# Antibody Fv replacements against a DUF2441 domain-containing protein

The target is a DUF2441 domain-containing protein from the Rhizobium/Agrobacterium group.

Target sequence: MYYHVSSIEHAVGATIEPGNWGTTVRLFGPETAVKAVSHIEIILWEVALETARLALAPQRPSRLNCVFVFETVDMAFAFQRQYRPDARVFELEPTGEASTYRGDFALIAKADRKRPYADYMAEESKAYWTAPSAEQPEILYGGALRVVRQVLASDTPLVTPHHAAAG

Starting Fv, with heavy (HC) and light (LC) chains each numbered sequentially: VH: EVQLVESGGGLVQPGRSLRLSCAASGFTFSYYGMHWARQVPGKGLEWVSGIDHGSDYIEYADSVKGRFAMSRDNAKNSLYLEMNSLRTEDTALYYCAKDLSPYGMNLHSAMSVWGQGTTVTVSS VL: DIQMTQSPSSLSASVGDRVTITCRASQSIKIFLSWYQQKPGKAPKLLINSAKNRYSGVPPWFSGSGSGTDFTLTISSLQPEDFATYYCQQDFGPTDTFGQGTKVEIK

Predicted complex (target, then binder):
């Protein structure tokens, strides 16, 4: 079982296809207005991460063509509270075999922001694809998953926000 | 739980100035972009201005550009709209609204939570 | 500014009816479109973001569709609480322009 954090309503039995984040990232182009510094940061990160994947680990699922999932419900709610407070948590089951990769979101979230983007994003993007373990794991699931149910937060401890995410 | 409370509306003569405030609570204000929108009673909605979480990007509707100035104070959880050179067509109910997305997590924009509004009347 | 044109301006419907509201952009806005519901004397509420994505807590009888220039909000089975005015809004360009609104009245 996997757990997915999403702002989208998903019916029980619905299929979640890979690539929703990649489609969103690819909507930004020369005609699309930039409305926040975070838009620039998101695009730069995903370009750096995909470039590093193609160079270092092309067999692993792309962040631009996956479903982002967590291995435990507690991890999903910790992520939801800290980064996606308007989102819900869904329990998903695989619909078949798929490639997976355990990425370390901490390399992105806790990057040394006192340094230039060109330096820390490039370095951390390489580490993302080569690190043997993850401090804050996220699973890149390279296939479709079926919605089992929405999970309600009840016993999950509150996670204190970290100021480093503010940028 | 998320609350936005506008204040500072009132009756003002054309050409004068007025400052609106919006007090935010129930969420981490500094993580979100914010908007002002307005509505003439019985008429449609009009977007007025938007500001990102750090005040690095600020944009205005053409109808108010050069006359209105939007700002925020993240330490006070407060959003402001300074309205100068007011015209009768600026008469409206003014809403403060929170952007859907916290910084760094989404590329789409929408006004997910709105205040109750404060009325501005520009009349001789 | 990108102009957003809604139709119809108003309609009358009964509880249980299927209601369709359209919104046309003056240029392609890809999927950068949101729908709002507003009841008299109340602030607007977000229904749909990114053309098709229901916002948290929005009932399943609301759906959005479209891309490019033509968008549709569908209320598959109108409920008593759904008599309201509906607005589309684009966030593709630098400004966030609204459509003029569609009033859904009980009949």
């Amino acid at each position: 079982m996997y757990y997915h954090v999403s702002s989208i309503e998903h019916a029980v039995g619905a299929t979640i296809e890979p690539g929703n984040w990649g489609t969103t990232v690819r909507l930004f182009g020369p005609e699309t207005a930039v409305k926040a510094v975070s838009h620039i940061e998101i695009i730069l990160w995903e370009v750096a991460l995909e470039t590093a994947r193609l160079a270092l680990a092309p067999q692993r699922p792309s962040r631009l063509n996956c479903v982002f999932v967590f291995e435990t419900v507690d991890m999903a709610f910790a992520f939801q509270r800290q980064y996606r407070p308007d989102a819900r948590v869904f329990e998903l089951e695989p619909t078949g075999e798929a490639s997976t990769y355990r990425g370390d979101f901490a390399l992105i979230a806790k990057a040394d922001r006192k340094r230039p983007y060109a330096d820390y994003m490039a370095e951390e993007s390489k580490a993302y694809w080569t690190a043997p373990s993850a401090e804050q794991p996220e699973i890149l699931y390279g296939g479709a998953l079926r919605v089992v149910r929405q999970v309600l937060a009840s016993d999950t401890p509150l996670v204190t926000p970290h100021h480093a995410a503010a940028g | 739980e998320v609350q936005l409370v506008e204040s500072g509306g009132g009756l003002v003569q054309p050409g004068r100035s007025l400052r609106l405030s919006c007090a935010a609570s129930g969420f981490t204000f500094s993580y979100y972009g914010m908007h002002w929108a307005r509505q003439v009673p019985g008429k449609g909605l009009e977007w007025v201005s938007g500001i990102d979480h750090g005040s690095d990007y600020i944009e205005y509707a053409d109808s108010v550009k050069g006359r209105f100035a939007m700002s925020r104070d993240n330490a006070k959880n407060s959003l402001y709209l300074e309205m100068n050179s007011l015209r009768t067509e600026d008469t409206a109910l003014y809403y403060c609204a929170k952007d859907l997305s916290p910084y760094g997590m989404n590329l789409h924009s929408a006004m997910s939570v709105w205040g109750q509004g404060t009325t501005v009347t520009v009349s001789s | 500014d990108i102009q957003m044109t809604q139709s119809p301006s108003s309609l009358s419907a009964s509880v249980g009816d299927r209601v369709t509201i359209t919104c046309r952009a003056s240029q392609s806005i890809k999927i950068f479109l949101s729908w709002y519901q507003q009841k008299p004397g109340k602030a607007p509420k977000l229904l749909i973001n990114s053309a098709k994505n229901r916002y948290s807590g929005v009932p399943p009888w609301f759906s959005g569709s479209g891309s490019g220039t033509d968008f549709t909000l569908t209320i598959s089975s109108l409920q008593p609480e759904d008599f309201a005015t509906y607005y589309c809004q684009q966030d593709f360009g630098p400004t966030d322009t609204f459509g003029q609104g569609t009033k859904v009245e009980i009949k």

All structures and effects on binding are computed, and none has been tested experimentally.

## Step 1: LC K30->V and F32->E

The predicted effect on binding is a large impairment. In the starting design, LC K30 lies against target L27 and hydrogen-bonds to its backbone, while LC F32 covers target L27, F28 and T32. The variant cannot be placed reliably, but a carboxylate plausibly suits this mostly nonpolar patch poorly, and valine offers no side-chain hydrogen bond.

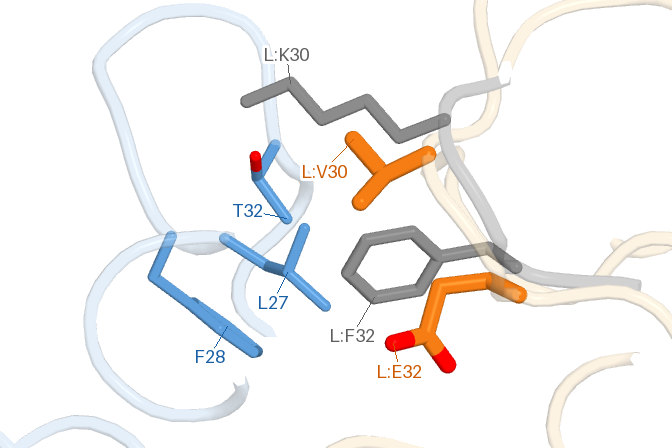
LC K30->V and F32->E are overlaid on the earlier pose, with old side chains gray, new ones orange and target L27, F28 and T32 blue. These views use one predicted model apiece and draw its polar contacts as dashes; the description keeps to bonds found in a majority of the models.

## Step 2: HC D52->R and LC I31->L

In terms of predicted binding, this pair falls far behind the starting design. HC D52 rests on target A36 and hydrogen-bonds to the backbone of target V37, and LC I31 touches target L27. The new contacts are uncertain, though long, cationic arginine is unlikely to reproduce aspartate's bond.

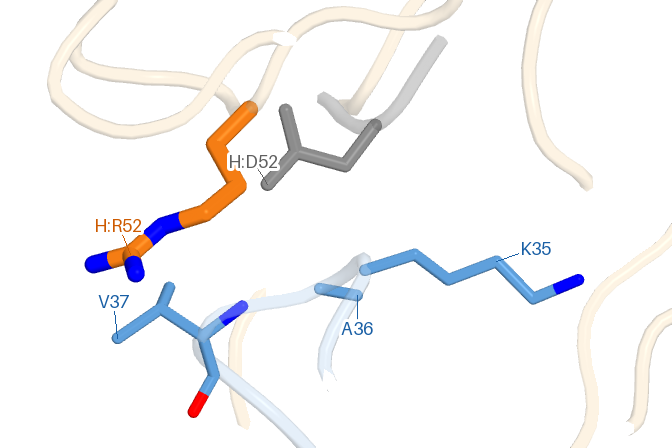
HC D52->R is shown with target K35, A36 and V37.

## Step 3: HC D52->W and G104->F

For binding to the target, these replacements are expected to be detrimental. They remove the aspartate that bonds to target V37 and add a ring where HC G104 only grazes target S38 and I42. No dependable pose emerges, so the lost bond is only a candidate explanation.

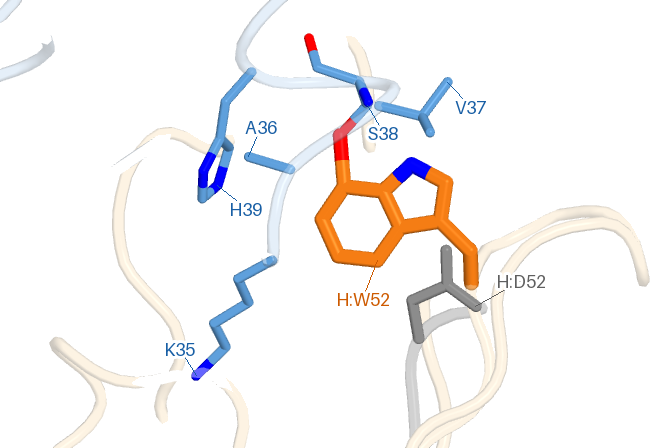
HC D52->W is shown with target K35 through H39.

## Step 4: HC G104->A, LC N53->S and LC G93->M

The computed outcome, compared with the starting design, is a large loss. Originally LC N53 contacts target I8, the LC G93 backbone hydrogen-bonds to target K35, and HC G104 makes little contact. Replacing two glycines may restrict the loops, but the variant's placement is too uncertain to show a cause.

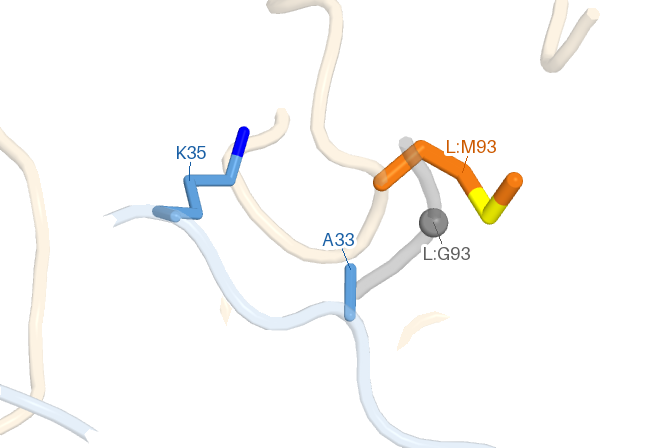
LC G93->M is shown with target A33 and K35.

## Step 5: HC P102->V, HC L107->A and LC I31->L

Modelling finds this variant strongly detrimental. HC L107 normally nestles among target T24, V25, F28, H39 and I42, whereas HC P102 skims target Y83 and LC I31 meets target L27. The new geometry is unresolved, but alanine would probably leave the largely hydrophobic site around the leucine underfilled.

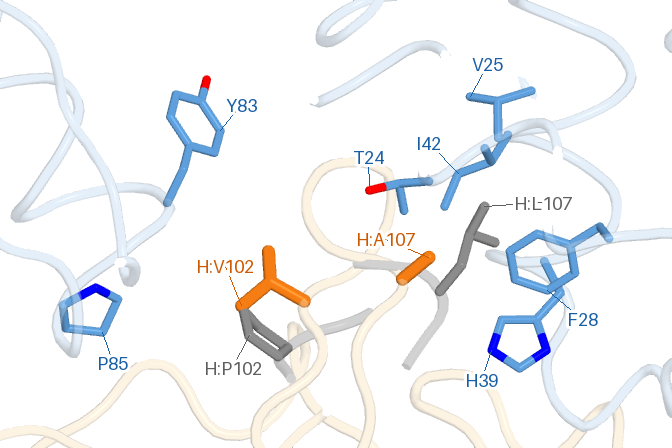
HC L107->A and P102->V are shown with target T24, V25, F28, H39, I42 and Y83.

## Step 6: HC D52->L, HC L107->Y and LC D91->T

The predicted verdict is a large loss. The replacements affect the HC D52 bond to target V37, the HC L107 site and the LC D91 backbone bond to target K35. Leucine cannot form aspartate's bond and tyrosine may crowd its site, although no trustworthy pose supports either inference.

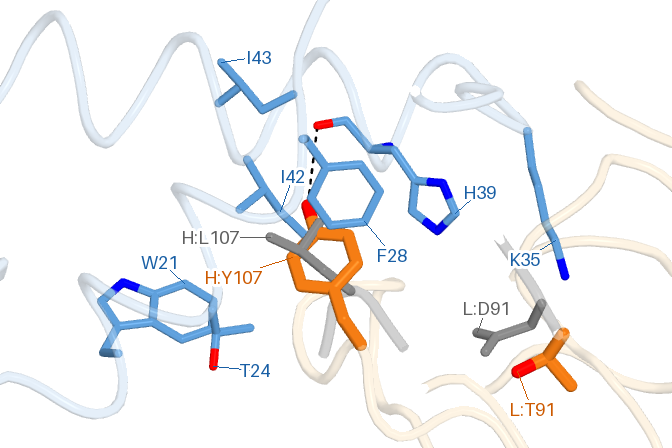
HC L107->Y and LC D91->T are shown with target W21, F28, K35, H39 and I42.

## Step 7: HC Y57->R, HC L100->S and LC K30->E

The expected effect on binding is a severe impairment. HC Y57 lies along target V34 through V37 and I40, HC L100 brushes target D86, and LC K30 bonds to target L27. Lost aromatic packing or the charge reversal could contribute, but the new contacts cannot be assigned. The starting design remains the best design so far.

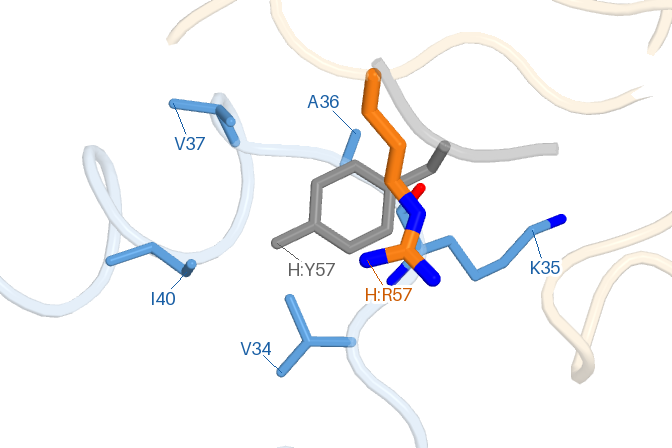
HC Y57->R is shown with target V34 through V37 and I40.

## Step 8: HC S101->A, P102->G and G104->Y

In terms of modelled binding, this set is a large improvement over the best design so far. The three original residues have at most marginal contact. HC Y104 now packs against target Y83 and A109 and hydrogen-bonds to the latter's backbone, while HC A101 and G102 only graze target H39 and S38, respectively.

Elsewhere, HC L100 settles against target D86 and HC L107 reaches target W21, while packing lapses between HC M105 and target Y83 and between LC K30 and target L27. The new ring plausibly fills unused space, but its effect cannot be separated from any reshaping of the loop. All three replacements carry forward.

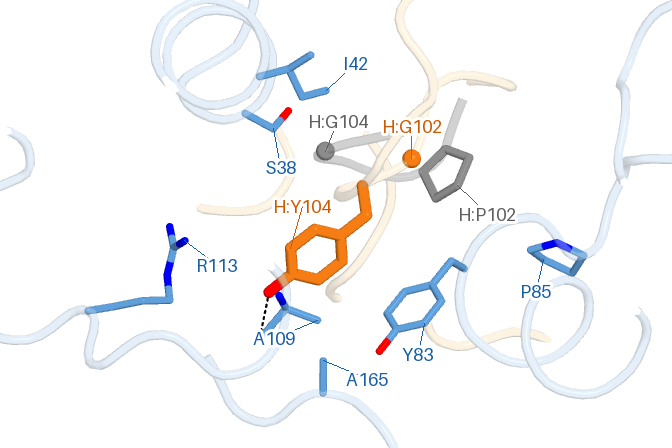
HC G104->Y and P102->G are shown with target S38, I42, Y83 and A109.

## Step 9: LC F32->I and D91->G

For binding, this pair is predicted to be strongly detrimental. LC I32 keeps none of the phenylalanine's contacts with target L27, F28 and T32, and HC L107 loses target V25. LC G91 preserves the backbone bond to target K35. This suggests the missing ring matters, although glycine may also loosen the loop.

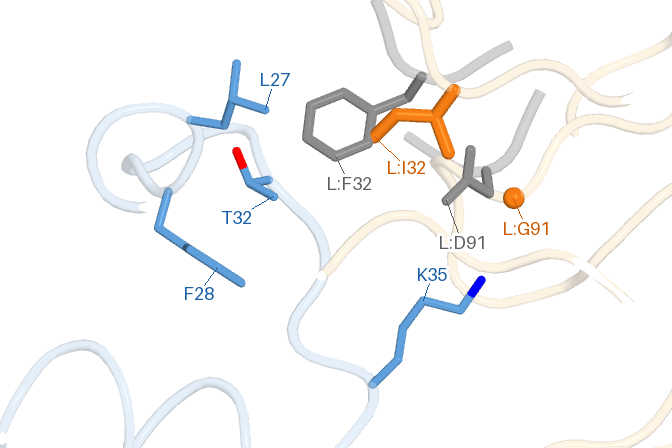
LC F32->I and D91->G are shown with target L27, F28, T32 and K35.

## Step 10: HC L100->E and G102->P

The computed outcome, relative to the best design so far, is a gain. Where leucine lay against target D86, HC E100 forms a salt bridge with target R84 and a hydrogen bond to target S7, suggesting that a carboxylate better suits this polar patch. The restored HC P102 also leans on target R84.

HC Y104 loses its bond to target A109, which therefore appears dispensable, and HC Y103 loses its contacts with target R113. Both replacements are kept.

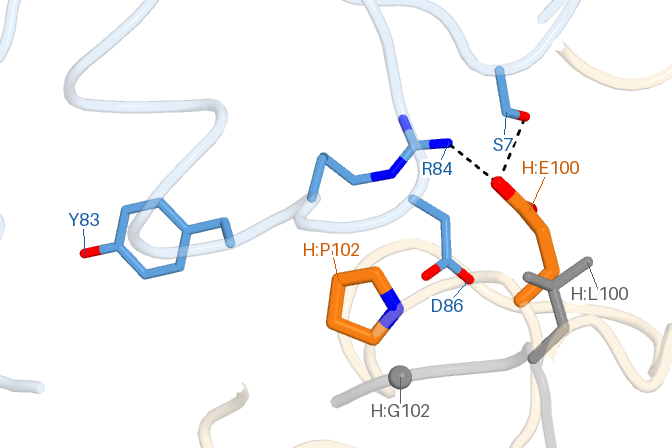
HC L100->E and G102->P are shown with target S7, Y83, R84 and D86.

## Step 11: HC Y104->H and LC P94->L

Modelling finds this variant beneficial. At this stage HC Y104 packs only against target Y83, whereas histidine also engages target F105 and A109, perhaps because the smaller ring seats better. Nearby, HC P102 gains target Y83 and HC M105 gains target F79. LC L94 touches target A33 as proline did. Neither replacement is tested alone, and both carry forward.

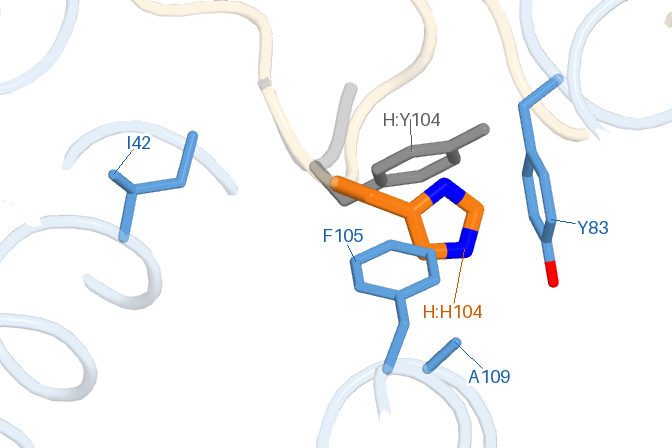
HC Y104->H is shown with target I42, Y83, F105 and A109.

## Step 12: HC D52->P, LC N53->T and LC F92->Y

The predicted verdict is a large loss. HC P52 still rests on target A36 but lacks the bond to the target V37 backbone, which HC D56 now makes. LC T53 touches target S7 as well as I8, while HC E100 loses its hold on that serine. LC Y92, like phenylalanine, makes only glancing contact. The rearranged contacts apparently fail to compensate for the lost hydrogen bonds.

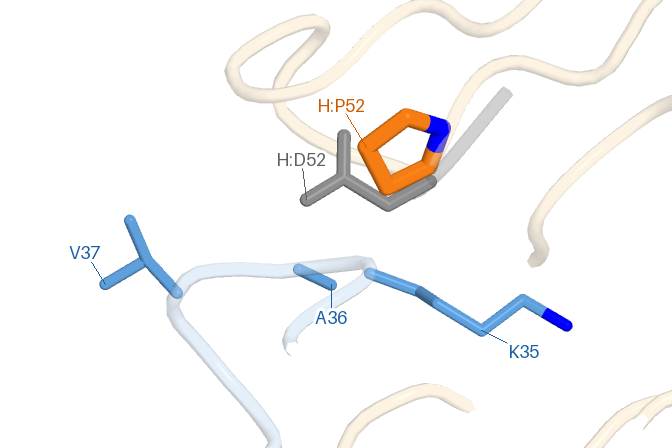
HC D52->P is shown with target K35, A36 and V37.

## Step 13: HC G26->P and LC L94->Q

The expected effect on binding is a wash. LC Q94 retains contact with target A33 and adds a hydrogen bond to the target V34 backbone, while HC P26 gives up glycine's faint contact with target P85. LC F92 gains target E31, but LC F32 loses target F28. These changes may offset one another, and neither replacement is kept.

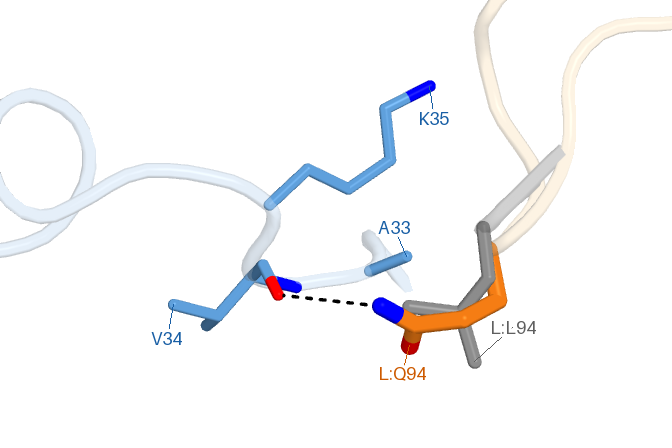
LC L94->Q is shown with target A33, V34 and K35.

## Step 14: HC Y31->M, P102->D and H104->Y

In terms of predicted binding, this set falls behind the best design so far. HC M31 maintains contact with target Y83, but HC D102 only skims target Y83 and R84, where proline packed. HC Y104 keeps target F105 and A109 yet loses target Y83. HC E100 also sits close to the like-charged target D86, so looser packing and repulsion may both contribute. The set is discarded.

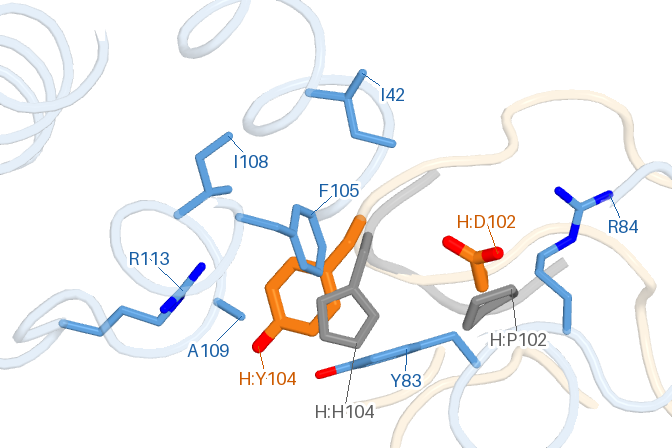
HC H104->Y and P102->D are shown with target Y83, R84, F105 and A109.

## Final design: HC L100->E, S101->A and G104->H with LC P94->L

The best design overall comes from step 11 and is predicted to bind far better than the start, with a confidently modelled interface.

Final sequence: VH: EVQLVESGGGLVQPGRSLRLSCAASGFTFSYYGMHWARQVPGKGLEWVSGIDHGSDYIEYADSVKGRFAMSRDNAKNSLYLEMNSLRTEDTALYYCAKDEAPYHMNLHSAMSVWGQGTTVTVSS VL: DIQMTQSPSSLSASVGDRVTITCRASQSIKIFLSWYQQKPGKAPKLLINSAKNRYSGVPPWFSGSGSGTDFTLTISSLQPEDFATYYCQQDFGLTDTFGQGTKVEIK

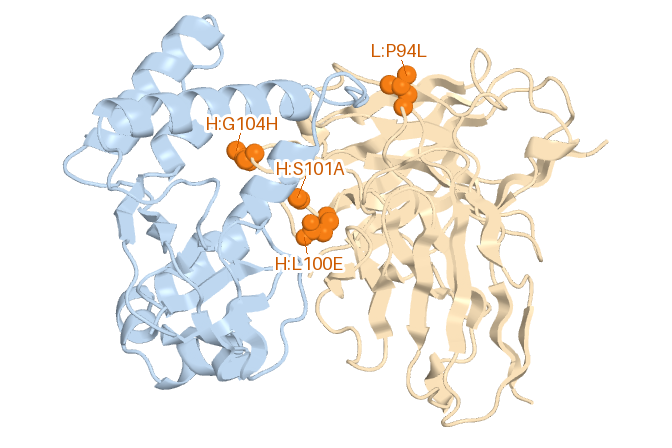
The final complex shows the target in pale blue, the binder in pale orange and side chains differing from the start as orange spheres.

The predictions favor an HC CDR3 that combines polar and nonpolar contacts. HC E100 supplies a carboxylate for target S7 and R84, HC P102 packs against target Y83 and R84, and a compact ring at HC 104 meets target Y83, F105 and A109. HC L107 provides a medium-sized hydrophobe among target W21, T24, V25, F28 and I42.

They also favor keeping aromatic HC Y57 and the short hydrogen-bond acceptor HC D52 along target V34 through V37, and cationic LC K30 and aromatic LC F32 beside target L27. Target K35 is held by the LC D91 and G93 backbones and a salt bridge from LC D96, while LC 94 appears tolerant of different side chains.

Variants fare worse when they replace HC D52 or LC K30, remove the ring at HC 57 or LC 32, shrink or enlarge HC L107, or place an acid at HC 102. Because every step combines replacements, these preferences for individual positions remain inferences.